Substitutions in a minibinder against a bacterial HicB family antitoxin

The target was a bacterial type II toxin-antitoxin system HicB family antitoxin.

Target sequence: MKVLAFTAIFRKEGKEYSAFCPEFEVASCGSSIEEAQKNLTEAVHLYLESAKDLGILPDIMEEAGFEENKSVTASERYVAQITTQITGV

Starting binder sequence: SKEELKERLLKIIDKLSKIIGERKPGFPMKIKLPNTKIQAARLMAPIAAGPGEEMMEEIEEAMDDLDEEQLEKVVKRAEEFLEEKKAEQ

Predicted structure:
């Protein structure tokens, strides 16, 4: 059994949180970050399980940037926060 | 038949929506794809989200692109998800 690590990006939208997984381009939301994360994980899981049922999971994983590894598979993605200075603020 | 499978899937989606509600993530989620095997797998993502009326139109169009074998696998996965959500009630 392999553990898959994927990225989740959250954005607060009013009273709710939207969640997005860039590796698979799957989205969900919830009333809290925890709920949005749970819902996103569920949607990604079902997408990947369906891909497995249809015999295309390796293709989807490769396109998403996942390399075969031991017990944890993670995509090669890099996230950074970068800064700029706004005059007069 | 394909029409029969499509009707079953629509009923499952309706039942799921009554349990999990409608989710409107603020991130885009692409459903229709050139490769119908990938498109079949992707259908589980919006189905898990409890789609609204506009997304349902796109989902129905995506179902029309699938062959009977592909649609049957989506129906089976969707039924399994519905049973899981019922057990959580």
């Amino acid at each position: 059994m392999k553990v898959l690590a994927f990225t989740a990006i959250f954005r607060k939208e009013g009273k709710e949180y939207s969640a997005f997984c860039p590796e698979f381009e799957v989205a969900s939301c919830g009333s809290s970050i925890e709920e949005a994360q749970k819902n996103l994980t569920e949607a990604v899981h079902l997408y990947l399980e369906s891909a497995k049922d249809l015999g295309i999971l390796p293709d989807i994983m490769e396109e998403a940037g996942f390399e075969e590894n031991k017990s944890v598979t993670a995509s090669e993605r890099y996230v950074a926060q970068i800064t700029t200075q706004i005059t007069g603020v | 038949s394909k029409e029969e499978l499509k009707e079953r899937l629509l009923k499952i989606i309706d039942k799921l929506s009554k349990i999990i509600g409608e989710r409107k993530p603020g991130f885009p989620m692409k459903i229709k794809l050139p490769n119908t095997k990938i498109q079949a797998a992707r259908l589980m993502a919006p189905i898990a989200a409890g789609p609204g009326e506009e997304m349902m139109e796109e989902i129905e169009e995506a179902m029309d692109d699938l062959d009977e074998e592909q649609l049957e696998k989506v129906v089976k996965r969707a039924e399994e998800f519905l049973e899981e959500k019922k057990a959580e009630q």

All structures and binding effects described here were computed, and none should be taken as an experimental measurement.

1. The first trial, G26E, was predicted to leave binding essentially unchanged. In a binder loop, G26 hydrogen-bonded through its backbone to target R11 and S18. Glutamate kept both bonds and added packing against target E13, at the price of bringing like charges together, and these effects may have cancelled. The starting design remained the template, the best design so far.

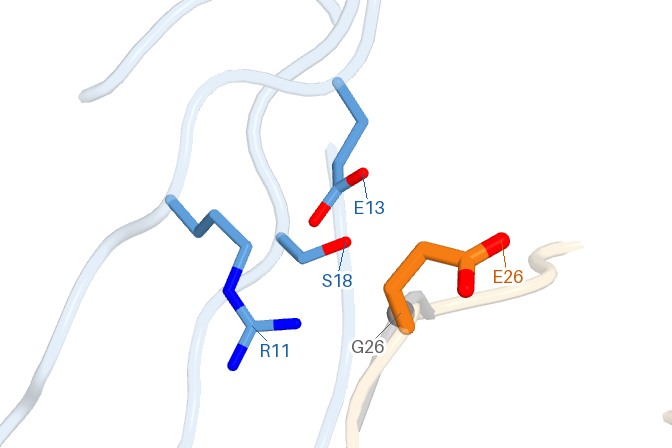
G26E near target R11, E13 and S18, with the old side chain in gray, the new one in orange and target residues in blue. Throughout, dashed lines are the polar contacts of just the one model drawn; some don't hold up in repeat predictions, and the text doesn't count them.

2. Together, K24Y and R77Q were expected to hurt binding. Loop residue K24 had only grazed target C29, whereas R77, in the binder's fourth helix, packed against target L46 and E49 and formed salt bridges with E49 and D53. The variant could not be placed reliably on the target. Neutral glutamine cannot form salt bridges, a plausible cause, although the tyrosine may also have contributed.

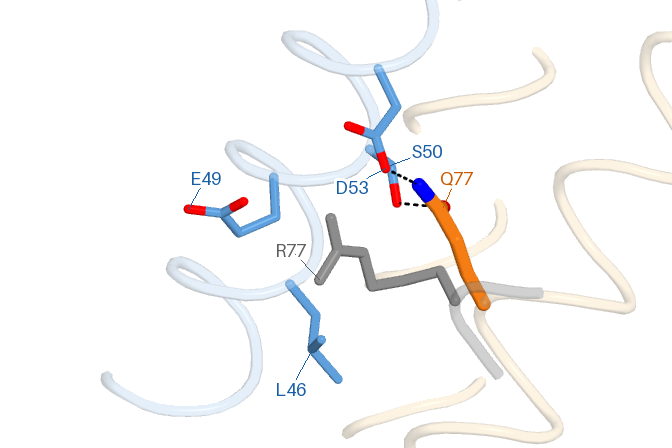
R77Q with target L46, E49, S50 and D53.

3. A40M was predicted to weaken binding. A40, in the binder's second helix, had made only glancing contact with target S50 and L54. With methionine the binding arrangement became uncertain, so its contacts could not be read; the long side chain may have been difficult to accommodate at this edge of the interface.

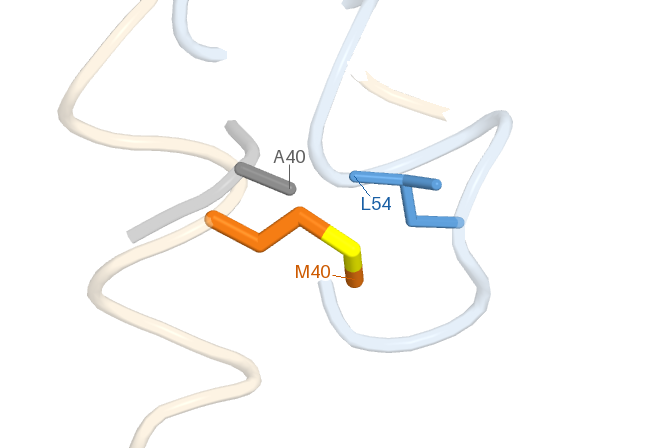
A40M beside target L54.

4. The variant carrying R23G and G26F was inferior by the score. In the template, binder R23 lay against target C29 and N39, and G26 bonded to R11 and S18. No dependable model of the new complex emerged. Removing the arginine side chain and introducing a bulky ring could each have disturbed the loop, but trial 1 had shown that position 26 did not strictly require glycine.

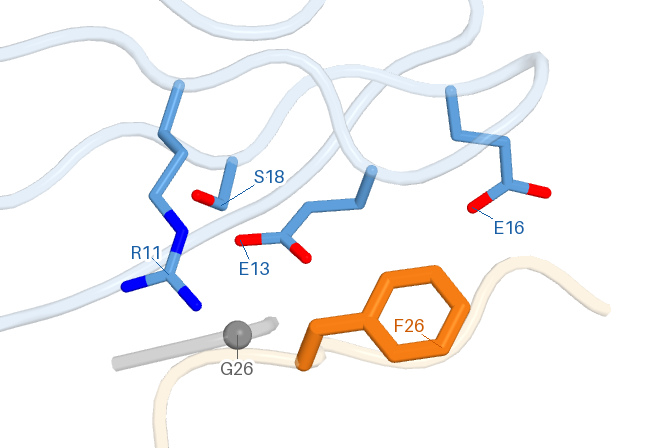
G26F with target R11, E13, E16 and S18.

5. F81L was expected to give a weaker binder. F81, in the fourth helix, had rested on target E42 and L46, and the leucine variant had no well-defined position on the target. Since leucine is also hydrophobic, the result suggested that the size or flat shape of the aromatic ring mattered.

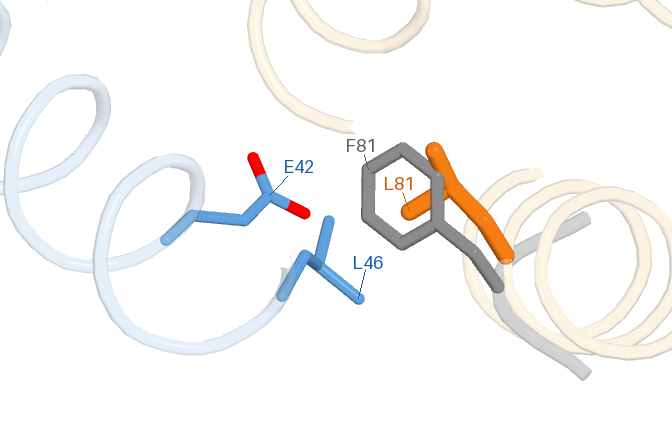
F81L with target E42 and L46.

6. A design combining R77L and F81K was predicted to bind worse. It gave up both the arginine that paired with target E49 and D53 and the ring that covered target E42 and L46, and its placement was unreliable. Lysine might in principle have paired with E42, but the combination was no replacement for the original residues. The template was kept.

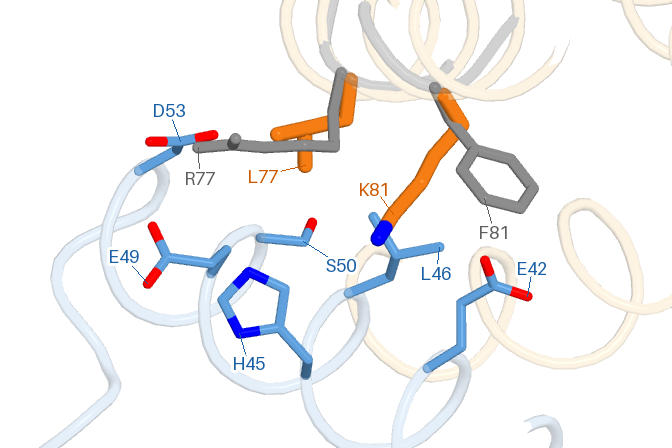
R77L and F81K, with the variant laid onto the earlier design's pose, near target E42, H45, L46, E49, S50 and D53.

7. A40N made no appreciable difference to predicted binding and was not retained. Asparagine still brushed target L54, though no longer S50. Nearby, binder I38 shifted from target I56 to I60, and binder A41 exchanged target S50 for I56; the G26 backbone also gained a hydrogen bond to target E13. Set against A40M, this suggested that the site tolerated a compact polar residue more readily than a long one.

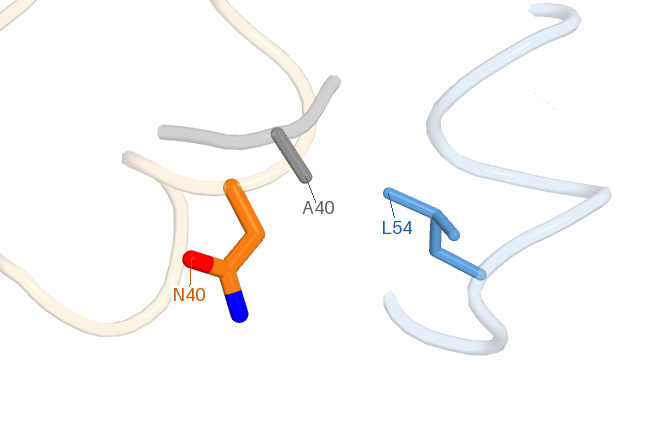
A40N beside target L54.

8. R23N, made alone, was predicted to weaken binding. The long arginine side chain had packed against target C29 and N39, and with asparagine the complex could not be modelled with confidence. Shorter reach or loss of charge might have been responsible, and the result made R23G a plausible contributor in trial 4.

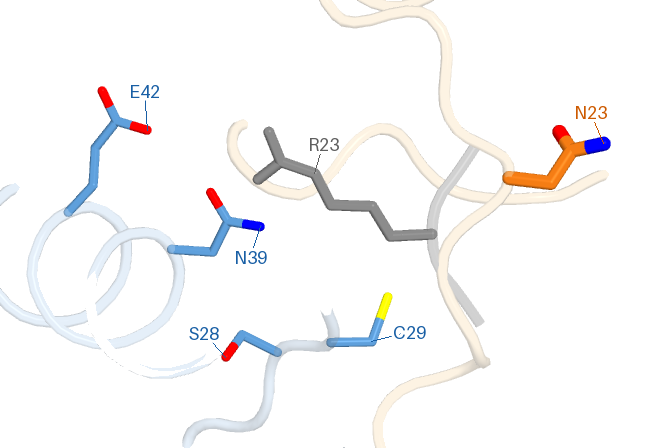
R23N with target S28, C29, N39 and E42.

9. The pair K11E and E84K was superior by the score. Position 11, in the binder's first helix, had no stable target contact before or after. In the fourth helix, E84 had sat close to the like-charged target E42, which the new lysine touched lightly. Relief of that repulsion was the likelier explanation, although neither substitution was tested alone. Both entered the template.

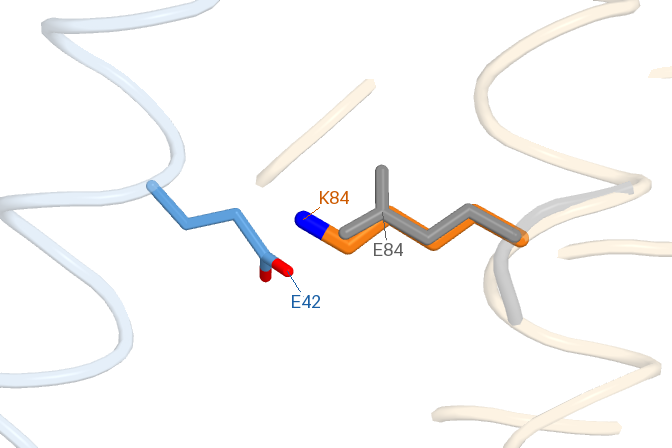
E84K beside target E42.

10. P25R with R77Q was expected to hurt binding severely. Binder P25 had packed along target strand residues A27, S28 and C29, while R77 supplied the salt bridges to E49 and D53. The variant found no reliable binding arrangement. The drop was larger than when R77Q accompanied K24Y, hinting that the compact, rigid proline mattered, though the templates also differed.

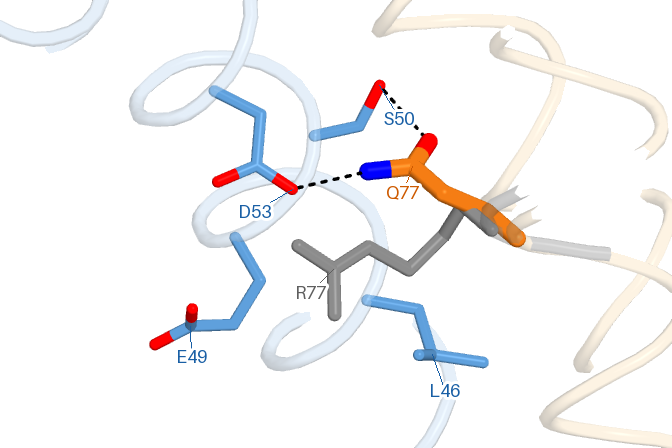
R77Q with target L46, E49, S50 and D53.

11. A41S and F81H together were predicted to bind worse than the template. Serine kept the contacts of binder A41 with target Y47, S50 and A51, and histidine kept those of F81 with E42 and L46. Binder A48 and Q70 even gained packing on target L46 and L54, respectively. Contacts therefore did not explain the decline, though either substitution may have put too polar a group against a largely nonpolar surface.

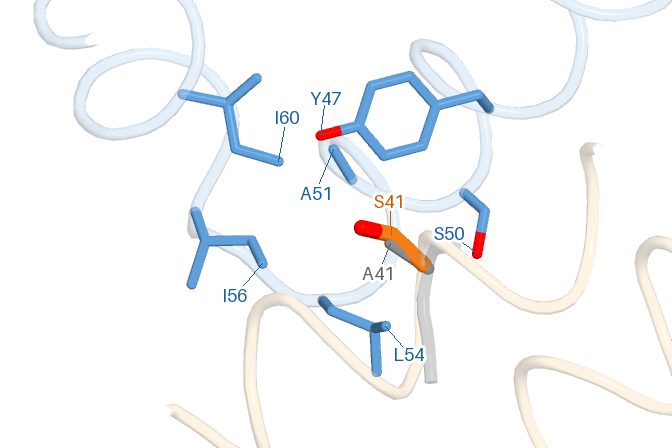
A41S with target Y47, S50, A51, L54, I56 and I60.

12. L33E was predicted to strengthen binding. Neither residue at this binder loop position touched the target consistently. However, binder K30 gained packing, a salt bridge and a backbone-to-backbone hydrogen bond with target E25, while binder R42 lost its bond to the E25 backbone. The benefit was presumably indirect, perhaps through a rearranged loop, and E33 joined the template.

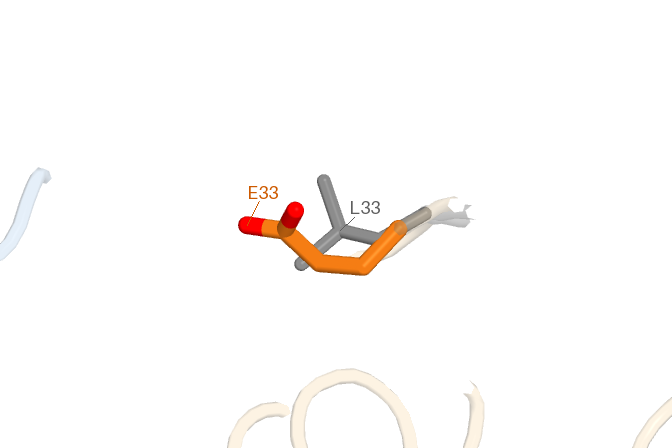
L33E, with no target residue near enough to be drawn.

13. I38L was about level with the template by the score and was set aside. In the second helix, leucine preserved the packing of isoleucine on target I56 and I60 and added Y47. Elsewhere, binder K30 lost its hydrogen bond and salt bridge to target E25, and binder E88 approached the like-charged target E42. This hydrophobic patch appeared to accept either isomer.

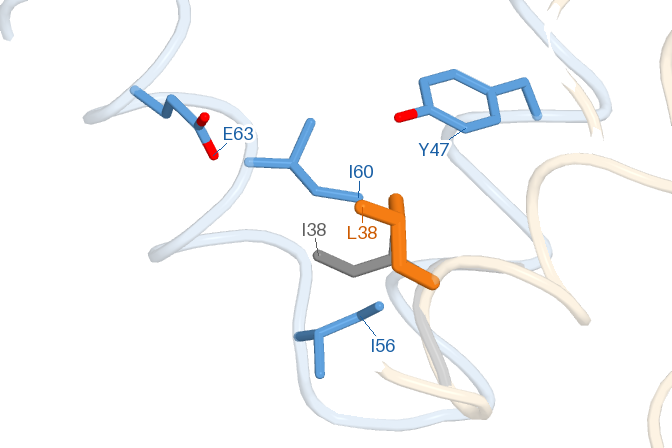
I38L with target Y47, I56, I60 and E63.

14. P46V was expected to produce a much stronger binder. Position 46, in the second helix, had no lasting target contact in either form, but its neighbours improved their fit: binder R42 regained its hydrogen bond to the target E25 backbone, A45 packed on target Y47, and A48 on target L46. Binder K30 lost its packing and backbone bond with E25. Proline lacks the amide hydrogen needed for regular helical bonding, so its removal may have let the helix seat better. V46 was carried forward.

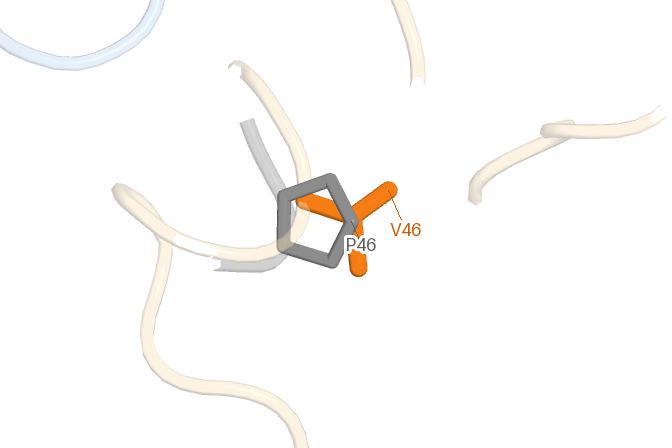
P46V, with no target residue close enough to be shown.

15. A45L was predicted to weaken binding greatly. Leucine touched target V26 and Y47, as alanine had, and binder I38 gained contact with target I60. However, binder M44, A48 and R23 lost their packing on target L46, A43 and N39, respectively. The larger side chain probably acted as a wedge, holding the second helix away from the target.

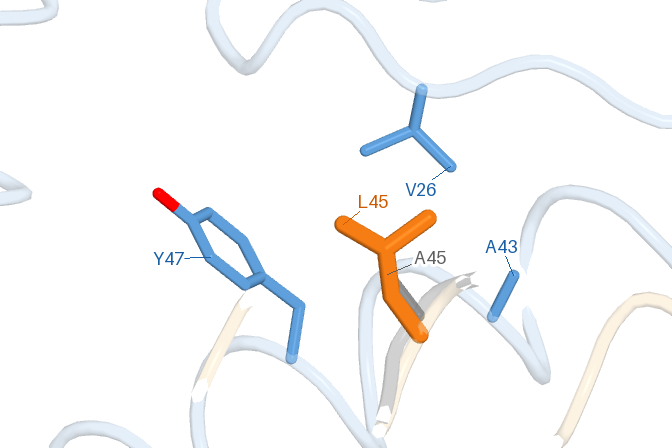
A45L with target V26, A43 and Y47.

16. P51L and E57D together were expected to help binding. Neither position, in a binder loop and the third helix respectively, made steady target contact before or after. Binder A49 gained a backbone hydrogen bond to target S28, while A45 lost contact with target V26. Replacing the proline might have freed the nearby backbone, but the contribution of each substitution was unresolved. Both were adopted.

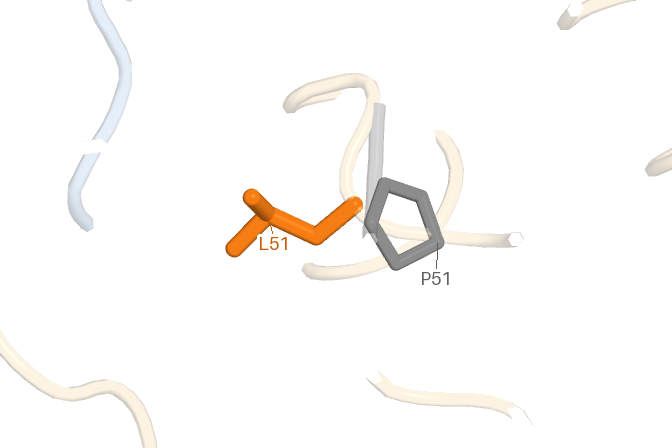
P51L, with no target residue within drawing range.

17. R23E was inferior by the score. In this template, R23 packed on target C29 and N39 and also hydrogen-bonded to N39; glutamate retained only the C29 contact. Binder P25 and A49 both lost their interactions with target S28, although binder R42 gained packing on target E25. As with glycine and asparagine, the shorter side chain seemed unable to anchor the loop as arginine did.

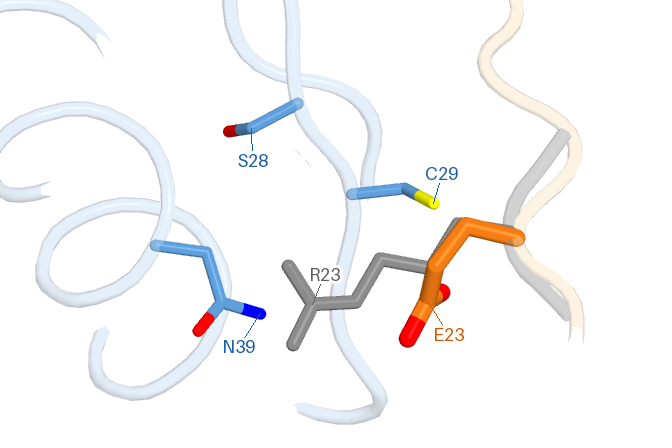
R23E with target S28, C29 and N39.

The best design was the template established in trial 16, carrying K11E, L33E, P46V, P51L, E57D and E84K. It was predicted to bind far better than the starting design, with a confidently modelled interface in which binder K84 formed a salt bridge with target E42.

Final binder sequence: SKEELKERLLEIIDKLSKIIGERKPGFPMKIKEPNTKIQAARLMAVIAAGLGEEMMDEIEEAMDDLDEEQLEKVVKRAEEFLEKKKAEQ

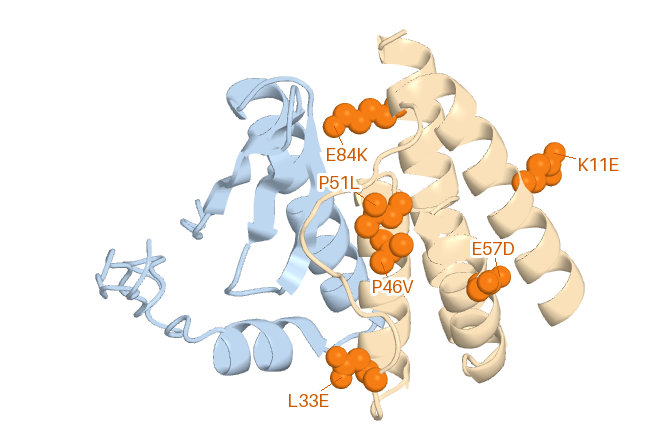
The final complex, with the target in pale blue, the binder in pale orange and side chains that differ from the start as orange spheres.

Overall, the predictions favored three areas of binder contact. Along the target's strands, they favored arginine at 23 against C29 and neighbouring helical N39, probably proline at 25 against A27 to C29, and a backbone at 26 able to bond to R11 and S18. Binder F27 and M29 added hydrophobic packing there but were not varied.

In the second helix, the models favored alanine at 45 against target Y47, probably alanine at 41, a compact residue at 40, and isoleucine or leucine at 38 against target I56 and I60. Binder R42, also untested, bonded to the backbone of target F24 and E25. In the fourth helix, the models favored phenylalanine at 81 over target L46 and positive residues facing the acidic surface, with R77 near E49 and D53 and K84 near E42, although the substitutions at 77 and 84 were never isolated.

The predictions disfavored extra bulk at 45, methionine at 40, shorter side chains at 23, loss of the phenyl ring at 81 and, probably, an acid at 84. They also favored changes away from direct contact, notably glutamate at 33 and valine in place of the helical proline at 46, which appeared to act by repositioning the residues that met the target.